User: The target is an Immunity protein 35 domain-containing protein from Gammaproteobacteria.

Target sequence: MQNITLNDAHTLAEEFISKLGLDEELVVLDDETLTEDFGWVFFYNTKKFQETGDFRDMVGGNAPIIIDKESGRLTVTGTAHEVNHYIEEYRANRT

Starting nanobody, numbered sequentially along the chain: EVQLVESGGGLVQAGGSLRLSCVASGITVEKAPLAWYRQPPGNERDWVATIYKTFKSYADSVKGRFTVSRDNAKNTLYLQMNSLEPEDTATYYCWDEINQIWGQGTLVTVSS

Backbone model:
Amino acid sequence: MQNITLNDAHTLAEEFISKLGLDEELVVLDDETLTEDFGWVFFYNTKKFQETGDFRDMVGGNAPIIIDKESGRLTVTGTAHEVNHYIEEYRANRT
Amino acid sequence: EVQLVESGGGLVQAGGSLRLSCVASGITVEKAPLAWYRQPPGNERDWVATIYKTFKSYADSVKGRFTVSRDNAKNTLYLQMNSLEPEDTATYYCWDEINQIWGQGTLVTVSS
């Protein structure tokens, strides 16, 4: 069984967020990426925020993205709960 | 606008083969992360296969029997299904991971 590479998963996440139709360029925040047994959780915000660190450059409503290492599936989480809630929910329903 | 249109479903005897097609517009199948799902009657949609770049992955239930592929010139995704079993009976859907778009589905019925 061959897993999707982190590099391809990262590219997939970047392509997904580029399609979200926001006014600002979005980037994956590499330092925030979580590695889990099932794959990765990617966080993102504006490129400007990545460059400046200024909270005024941030956008909200930017739900983290799970990419499954075995299936390559992309799942959008939510913003109503802490990220660990979505991680545990995903793990419980994963097949 | 992105559209995915499945075809190739039908009635087939157990042990037979079918090839499903998913013709895409608004995206390029060569670069897109695409998947096949199926929904057995009265059940939830189940993941079947994913293709993205050189990566291909299959659900355990179809591994060795199904092959996902694409024809870039026709902008078409394929699912070759061999050694079909009655439990493969389902509506098969094409899925675009990036745009979050489903096709309309094509019904496969495998008779015993």
């Amino acid at each position: 069984m061959q897993n999707i590479t982190l590099n391809d998963a990262h590219t997939l996440a970047e392509e997904f967020i580029s399609k979200l139709g926001l006014d600002e360029e979005l980037v994956v925040l590499d330092d925030e990426t979580l590695t889990e047994d099932f794959g990765w959780v990617f966080f993102y915000n504006t490129k400007k925020f990545q460059e400046t660190g200024d909270f005024r450059d941030m956008v909200g409503g930017n739900a983290p993205i799970i990419i499954d290492k075995e299936s390559g599936r992309l799942t959008v989480t939510g913003t109503a709960h802490e990220v660990n809630h979505y991680i545990e929910e995903y793990r419980a329903n994963r097949t | 606008e992105v559209q995915l249109v499945e075809s190739g479903g039908g009635l087939v005897q157990a042990g037979g083969s079918l090839r499903l097609s998913c013709v895409a517009s608004g995206i390029t199948v060569e670069k897109a992360p695409l998947a096949w799902y199926r929904q057995p009657p009265g059940n939830e949609r189940d993941w079947v296969a994913t293709i993205y770049k050189t990566f291909k992955s299959y659900a355990d239930s179809v591994k060795g029997r199904f092959t996902v592929s694409r024809d870039n010139a026709k902008n078409t995704l394929y699912l070759q299904m061999n050694s079909l079993e009655p439990e493969d009976t389902a509506t098969y859907y094409c899925w675009d991971e990036i745009n979050q778009i489903w096709g309309q589905g094509t019904l496969v019925t495998v008779s015993s």

All structures and binding changes here come from a model's prediction of each variant's interface, not from measurement.

What happens to binding in the nanobody's Glu97Phe variant?

Reply: It is predicted to fall sharply. In the binder's CDR3, Glu97 rests against target Arg73 and hydrogen-bonds to the backbone of Leu74. Phenylalanine's side chain cannot make such a bond, which may matter, but the variant has no reliable pose to check this against. The starting design stays.

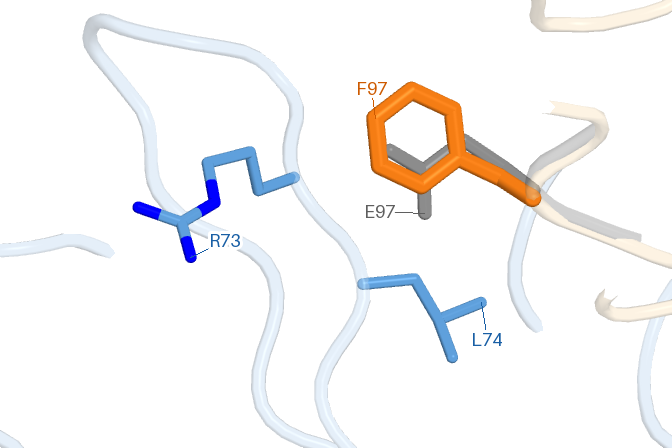
Glu97Phe is overlaid on the earlier pose, with the old side chain gray, the new one orange and target Arg73 and Leu74 blue. These views use one predicted model apiece and draw its polar contacts as dashes; the description keeps to bonds found in a majority of the models.

User: Does Phe55Val make the binder stick better?

Reply: No, predicted binding is far worse. Phe55, in CDR2, lies against target Asn3, Ile4, Ser71 and Gly72, bridging the N-terminal stretch and a distant part of the sequence. The variant cannot be placed with confidence, perhaps because valine is too short to span that surface. Phe55 is kept.

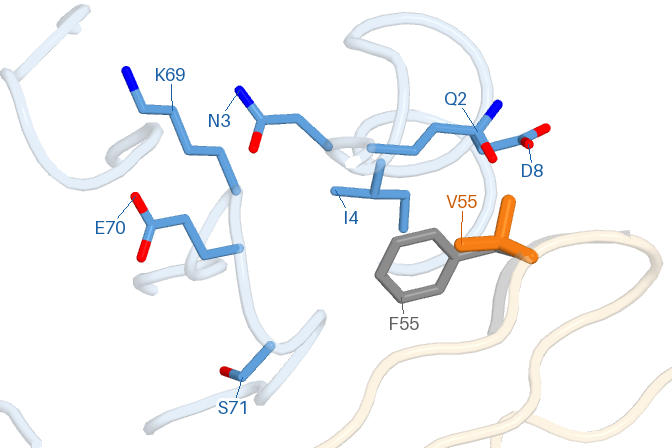
Phe55Val is superimposed on the earlier pose near target Asn3, Ile4 and Ser71.

User: Is Phe55Leu/Ile98Thr likely to harm binding?

Reply: Yes, the predicted harm is large, and the pair is dropped. Binder Ile98, in CDR3, contacts Leu12, Glu15, Phe16 and Lys19 on a target helix. Threonine offers that patch less nonpolar surface, while leucine removes the ring at 55. No dependable complex emerges, and the loss cannot be assigned to either replacement alone.

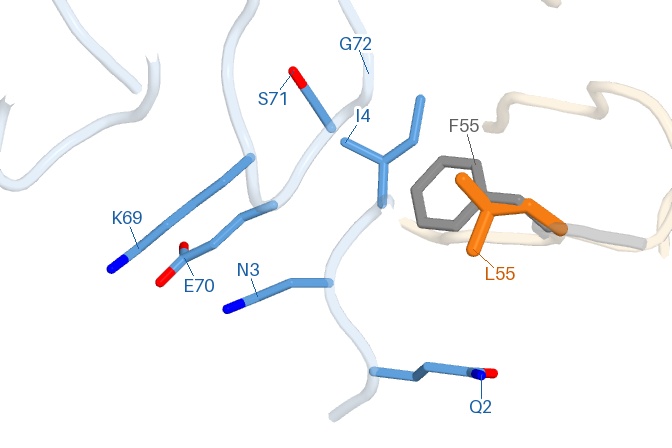
Phe55Leu is laid onto the earlier pose beside target Asn3, Ile4, Ser71 and Gly72.

User: Does Phe55Tyr leave binding intact?

Reply: No, it impairs modelled binding, so phenylalanine stays. Tyrosine retains the ring but adds a hydroxyl, which may lack room or a hydrogen-bond partner around target Ile4 and Gly72. That is an inference, since the new contacts are uncertain.

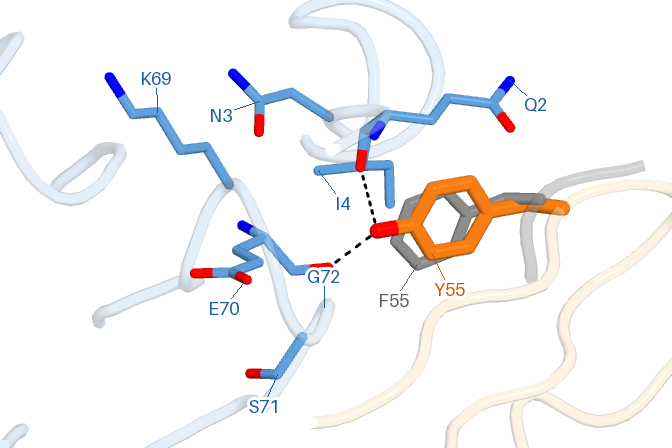
Phe55Tyr is shown with target Asn3, Ile4, Ser71 and Gly72.

User: Would you expect Phe55Ser to help the binder engage the target?

Reply: No, it is expected to hinder engagement and is not kept. Small, polar serine probably cannot replace the ring's broad contact with target Asn3, Ile4, Ser71 and Gly72. With no clear pose, the contacts do not explain why it costs less than valine.

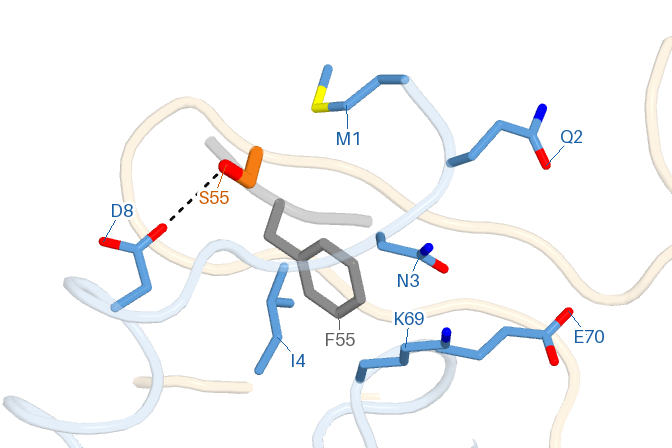
Phe55Ser appears near target Gln2, Asn3, Ile4 and Glu70.

User: Does the Ile98Trp variant show enhanced affinity over the best design so far?

Reply: No, computed affinity is greatly diminished. Binder Ile98 sits among target Leu12, Phe16 and the long side chains of Glu15 and Lys19. Tryptophan is also hydrophobic but may be too bulky there, and its placement is unresolved. Isoleucine remains.

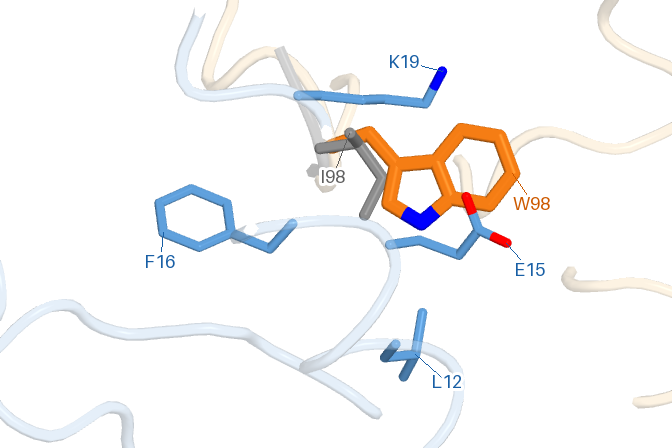
Ile98Trp is shown with target Leu12, Glu15, Phe16 and Lys19.

User: What happens to binding with Lys31His?

Reply: It is predicted to go down. Lys31, in the binder's CDR1, has no consistent contact with the target, and the histidine variant has no trustworthy pose, so contacts do not account for the loss. The starting design is still the best so far.

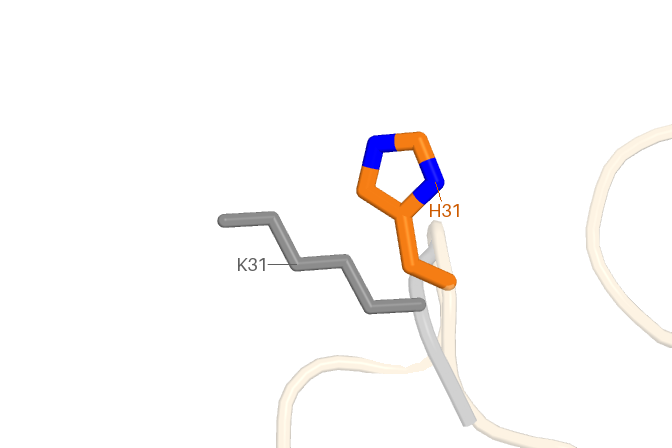
Lys31His is shown with no target residue close enough to draw.

User: Does Pro33His/Thr50Ile make the binder stick better?

Reply: Yes, it improves predicted binding and becomes the best design so far. In CDR1, His33 keeps proline's contact with target Leu12 and adds a hydrogen bond to the backbone of Gly72, which proline's side chain cannot offer. In CDR2, Ile50 gives up threonine's bond to the target's Ser71 backbone and instead leans on Gly72 and Arg73.

Nearby, binder Ser57 shifts its hydrogen bond from the backbone of target Glu70 to that of Ser71. Binder Glu97 gains packing against target Leu74, while framework Tyr37 loses its bond to target Arg73. This variant alone cannot show which replacement brings the gain.

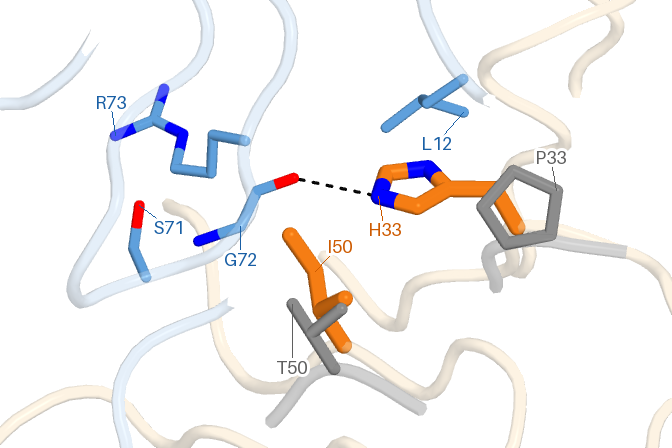
Pro33His and Thr50Ile appear with target Leu12, Ser71, Gly72 and Arg73.

User: On that design, is Ile98Tyr likely to be harmful?

Reply: Yes, it is predicted to be very harmful, so Ile98 stays. Isoleucine's fit against the target helix gives way to an uncertain binding mode. Together with the tryptophan result, this suggests that the patch around target Leu12 and Phe16 suits a compact aliphatic side chain better than a large aromatic one.

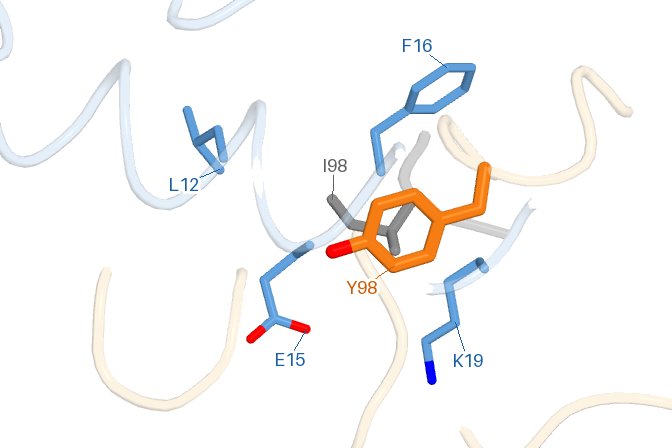
Ile98Tyr is drawn beside target Leu12, Glu15, Phe16 and Lys19.

User: With His33 and Ile50 in place, does Glu97Phe leave binding intact?

Reply: Yes, and modelled binding improves, so it is carried forward. Phe97 loses the hydrogen bond to the target's Leu74 backbone but keeps contact with Arg73 and Leu74, and binder Ile50 now also touches target Ser71. An aromatic ring plausibly suits arginine's flat guanidinium group and leucine's nonpolar surface. The same replacement causes a large predicted loss in the starting design, so its value depends on the surrounding binder residues.

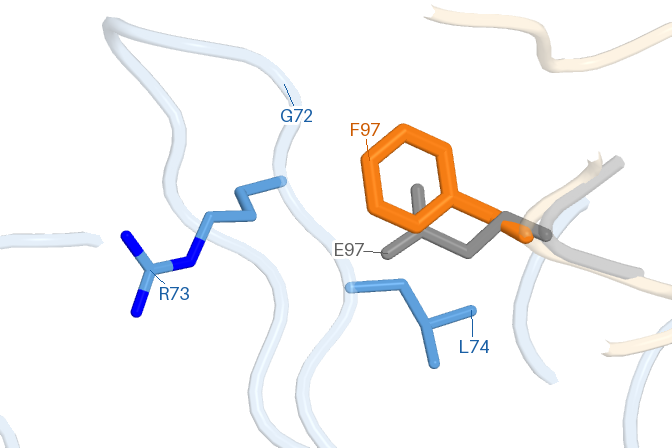
Glu97Phe is shown with target Gly72, Arg73 and Leu74.

User: Would you expect Ile50Thr to help engagement now?

Reply: Yes, it is expected to help, and this becomes the best design so far. The restored threonine hydrogen-bonds to the target's Ser71 backbone and still touches Gly72, though no longer Arg73. Binder Ser57 returns its bond from the backbone of target Ser71 to that of Glu70. A small hydroxyl-bearing residue seems to match this stretch of backbone better than a purely nonpolar one.

This design differs from the first Glu97Phe variant only by Pro33His, so with Phe97 present, His33 makes a large predicted difference.

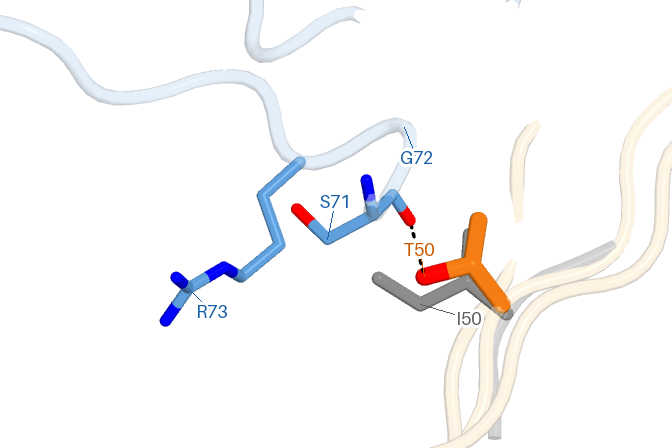
Ile50Thr appears beside target Ser71, Gly72 and Arg73.

User: Does the Phe55Pro variant show enhanced affinity over that design?

Reply: No, predicted affinity is much lower, and the replacement is discarded. In the best design so far, Phe55 touches target Gln2 as well as Asn3, Ile4, Ser71 and Gly72. Proline removes the aromatic surface and constrains the CDR2 backbone, either of which could explain why no convincing pose appears.

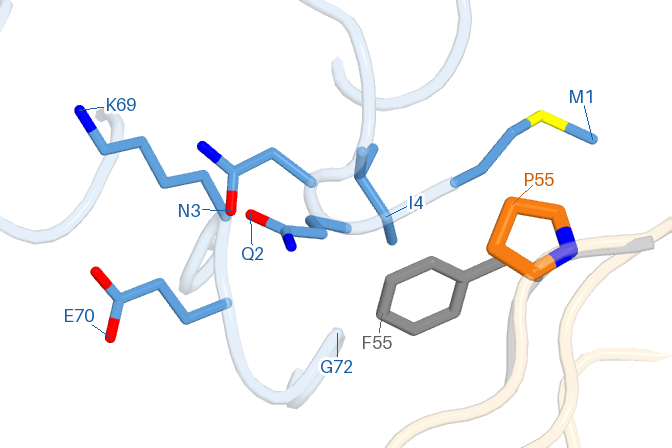
Phe55Pro is overlaid on the earlier pose near target Gln2, Asn3, Ile4 and Gly72.

User: What happens to binding with Phe55Tyr in this background?

Reply: Computed binding drops steeply, so Phe55 is retained. Its packing around target Ile4 and Gly72 has no reliable counterpart in the variant. Tyrosine now loses in both backgrounds, suggesting that a ring is not enough and that the site tolerates an added polar tip poorly.

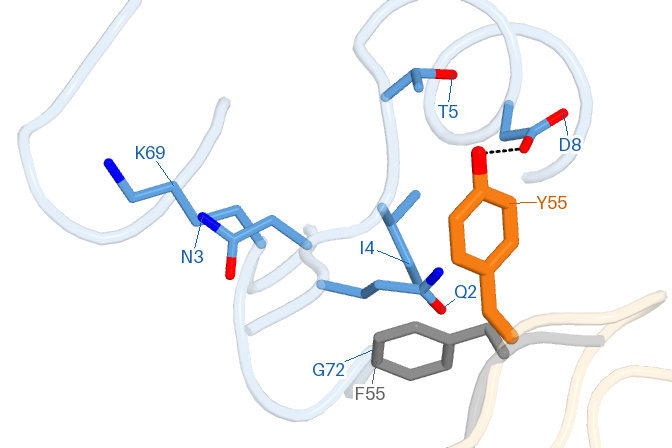
Phe55Tyr is drawn with target Gln2, Asn3, Ile4, Asp8 and Gly72.

User: Does Thr50Tyr make the binder stick better?

Reply: No, it makes predicted binding far worse. Binder Thr50 sits close to the target backbone, bonding to Ser71 and touching Gly72. Tyrosine carries its hydroxyl much farther out, on a ring that probably crowds this spot, although its contacts cannot be established. Threonine stays.

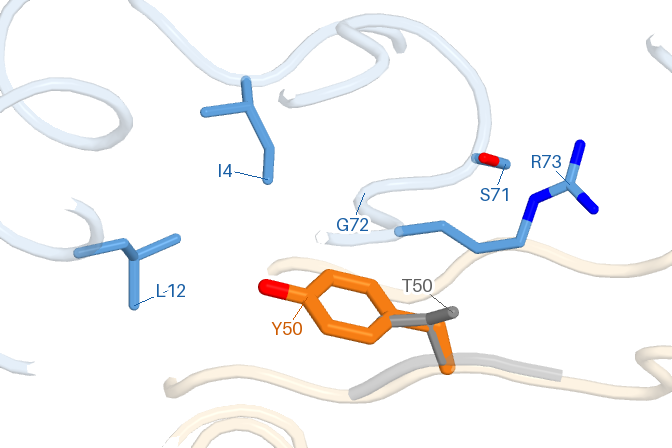
Thr50Tyr is superimposed on the earlier pose beside target Leu12, Ser71, Gly72 and Arg73.

User: Is Phe55Val likely to be harmful with His33 and Phe97 present?

Reply: Yes, the predicted loss is again large, and valine is not adopted. As in the starting background, the variant finds no well-defined pose. The gains elsewhere apparently cannot make up for the ring's bridge between the target's N-terminal stretch and its Ser71 and Gly72.

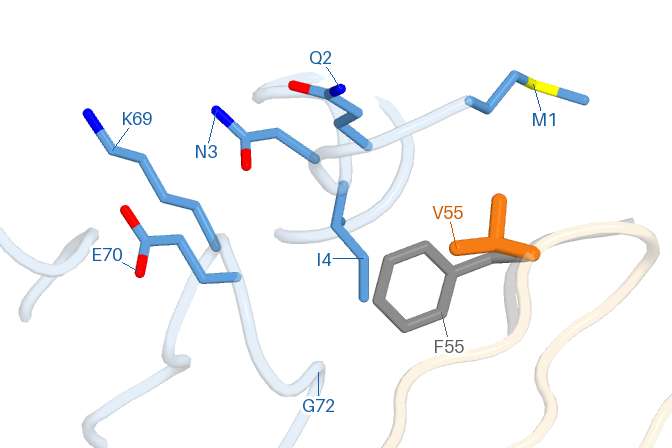
Phe55Val is laid onto the earlier pose near target Gln2, Asn3, Ile4 and Gly72.

User: Does Tyr52Asp/Lys53Val leave binding intact?

Reply: No, it severely impairs modelled binding, and neither replacement is kept. In CDR2, Tyr52 rests on target Asp8 and Leu12, while Lys53 forms a salt bridge with that same aspartate. The pair removes both the ring and the positive charge, and adds a negative charge that may repel Asp8. The resulting pose is uncertain, and the effects of the replacements cannot be separated.

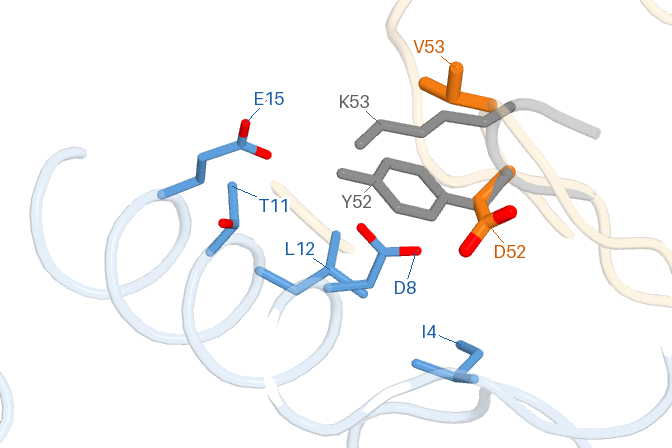
Tyr52Asp and Lys53Val are overlaid on the earlier pose near target Asp8, Thr11 and Leu12.

User: Which design is best overall?

Reply: It is the starting nanobody with Pro33His/Glu97Phe. It is predicted to bind far better than the start, with moderate confidence in the modelled interface.

Final sequence: EVQLVESGGGLVQAGGSLRLSCVASGITVEKAHLAWYRQPPGNERDWVATIYKTFKSYADSVKGRFTVSRDNAKNTLYLQMNSLEPEDTATYYCWDFINQIWGQGTLVTVSS

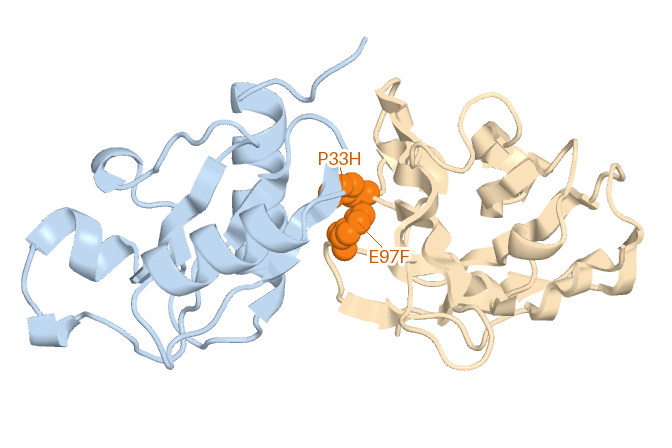
The final complex shows the target in pale blue and the binder in pale orange, with the Pro33His and Glu97Phe side chains as orange spheres.

User: What does this target want from a binder?

Reply: The predictions favor a binder that covers both the target helix from Asp8 to Lys19 and the segment from Glu70 to Leu74. Histidine at binder position 33 links these surfaces, touching target Leu12 and bonding to the Gly72 backbone. Along the segment, the predictions favor a small hydrogen-bonding threonine at 50 and, provided His33 is present, phenylalanine at 97. At 55, phenylalanine reaches across to the target's N-terminal stretch and outperforms every alternative tried.

On the helix, they favor compact, hydrophobic isoleucine at 98, and the aromatic Tyr52 and positive Lys53 together beside target Asp8. Binder Trp47, Ser57 and Gln100 also make contact, though no variant tests them.

The predictions argue against smaller or more polar residues at 55, large aromatics at 50 or 98, the Tyr52Asp/Lys53Val pair and, for reasons the contacts leave open, histidine at 31.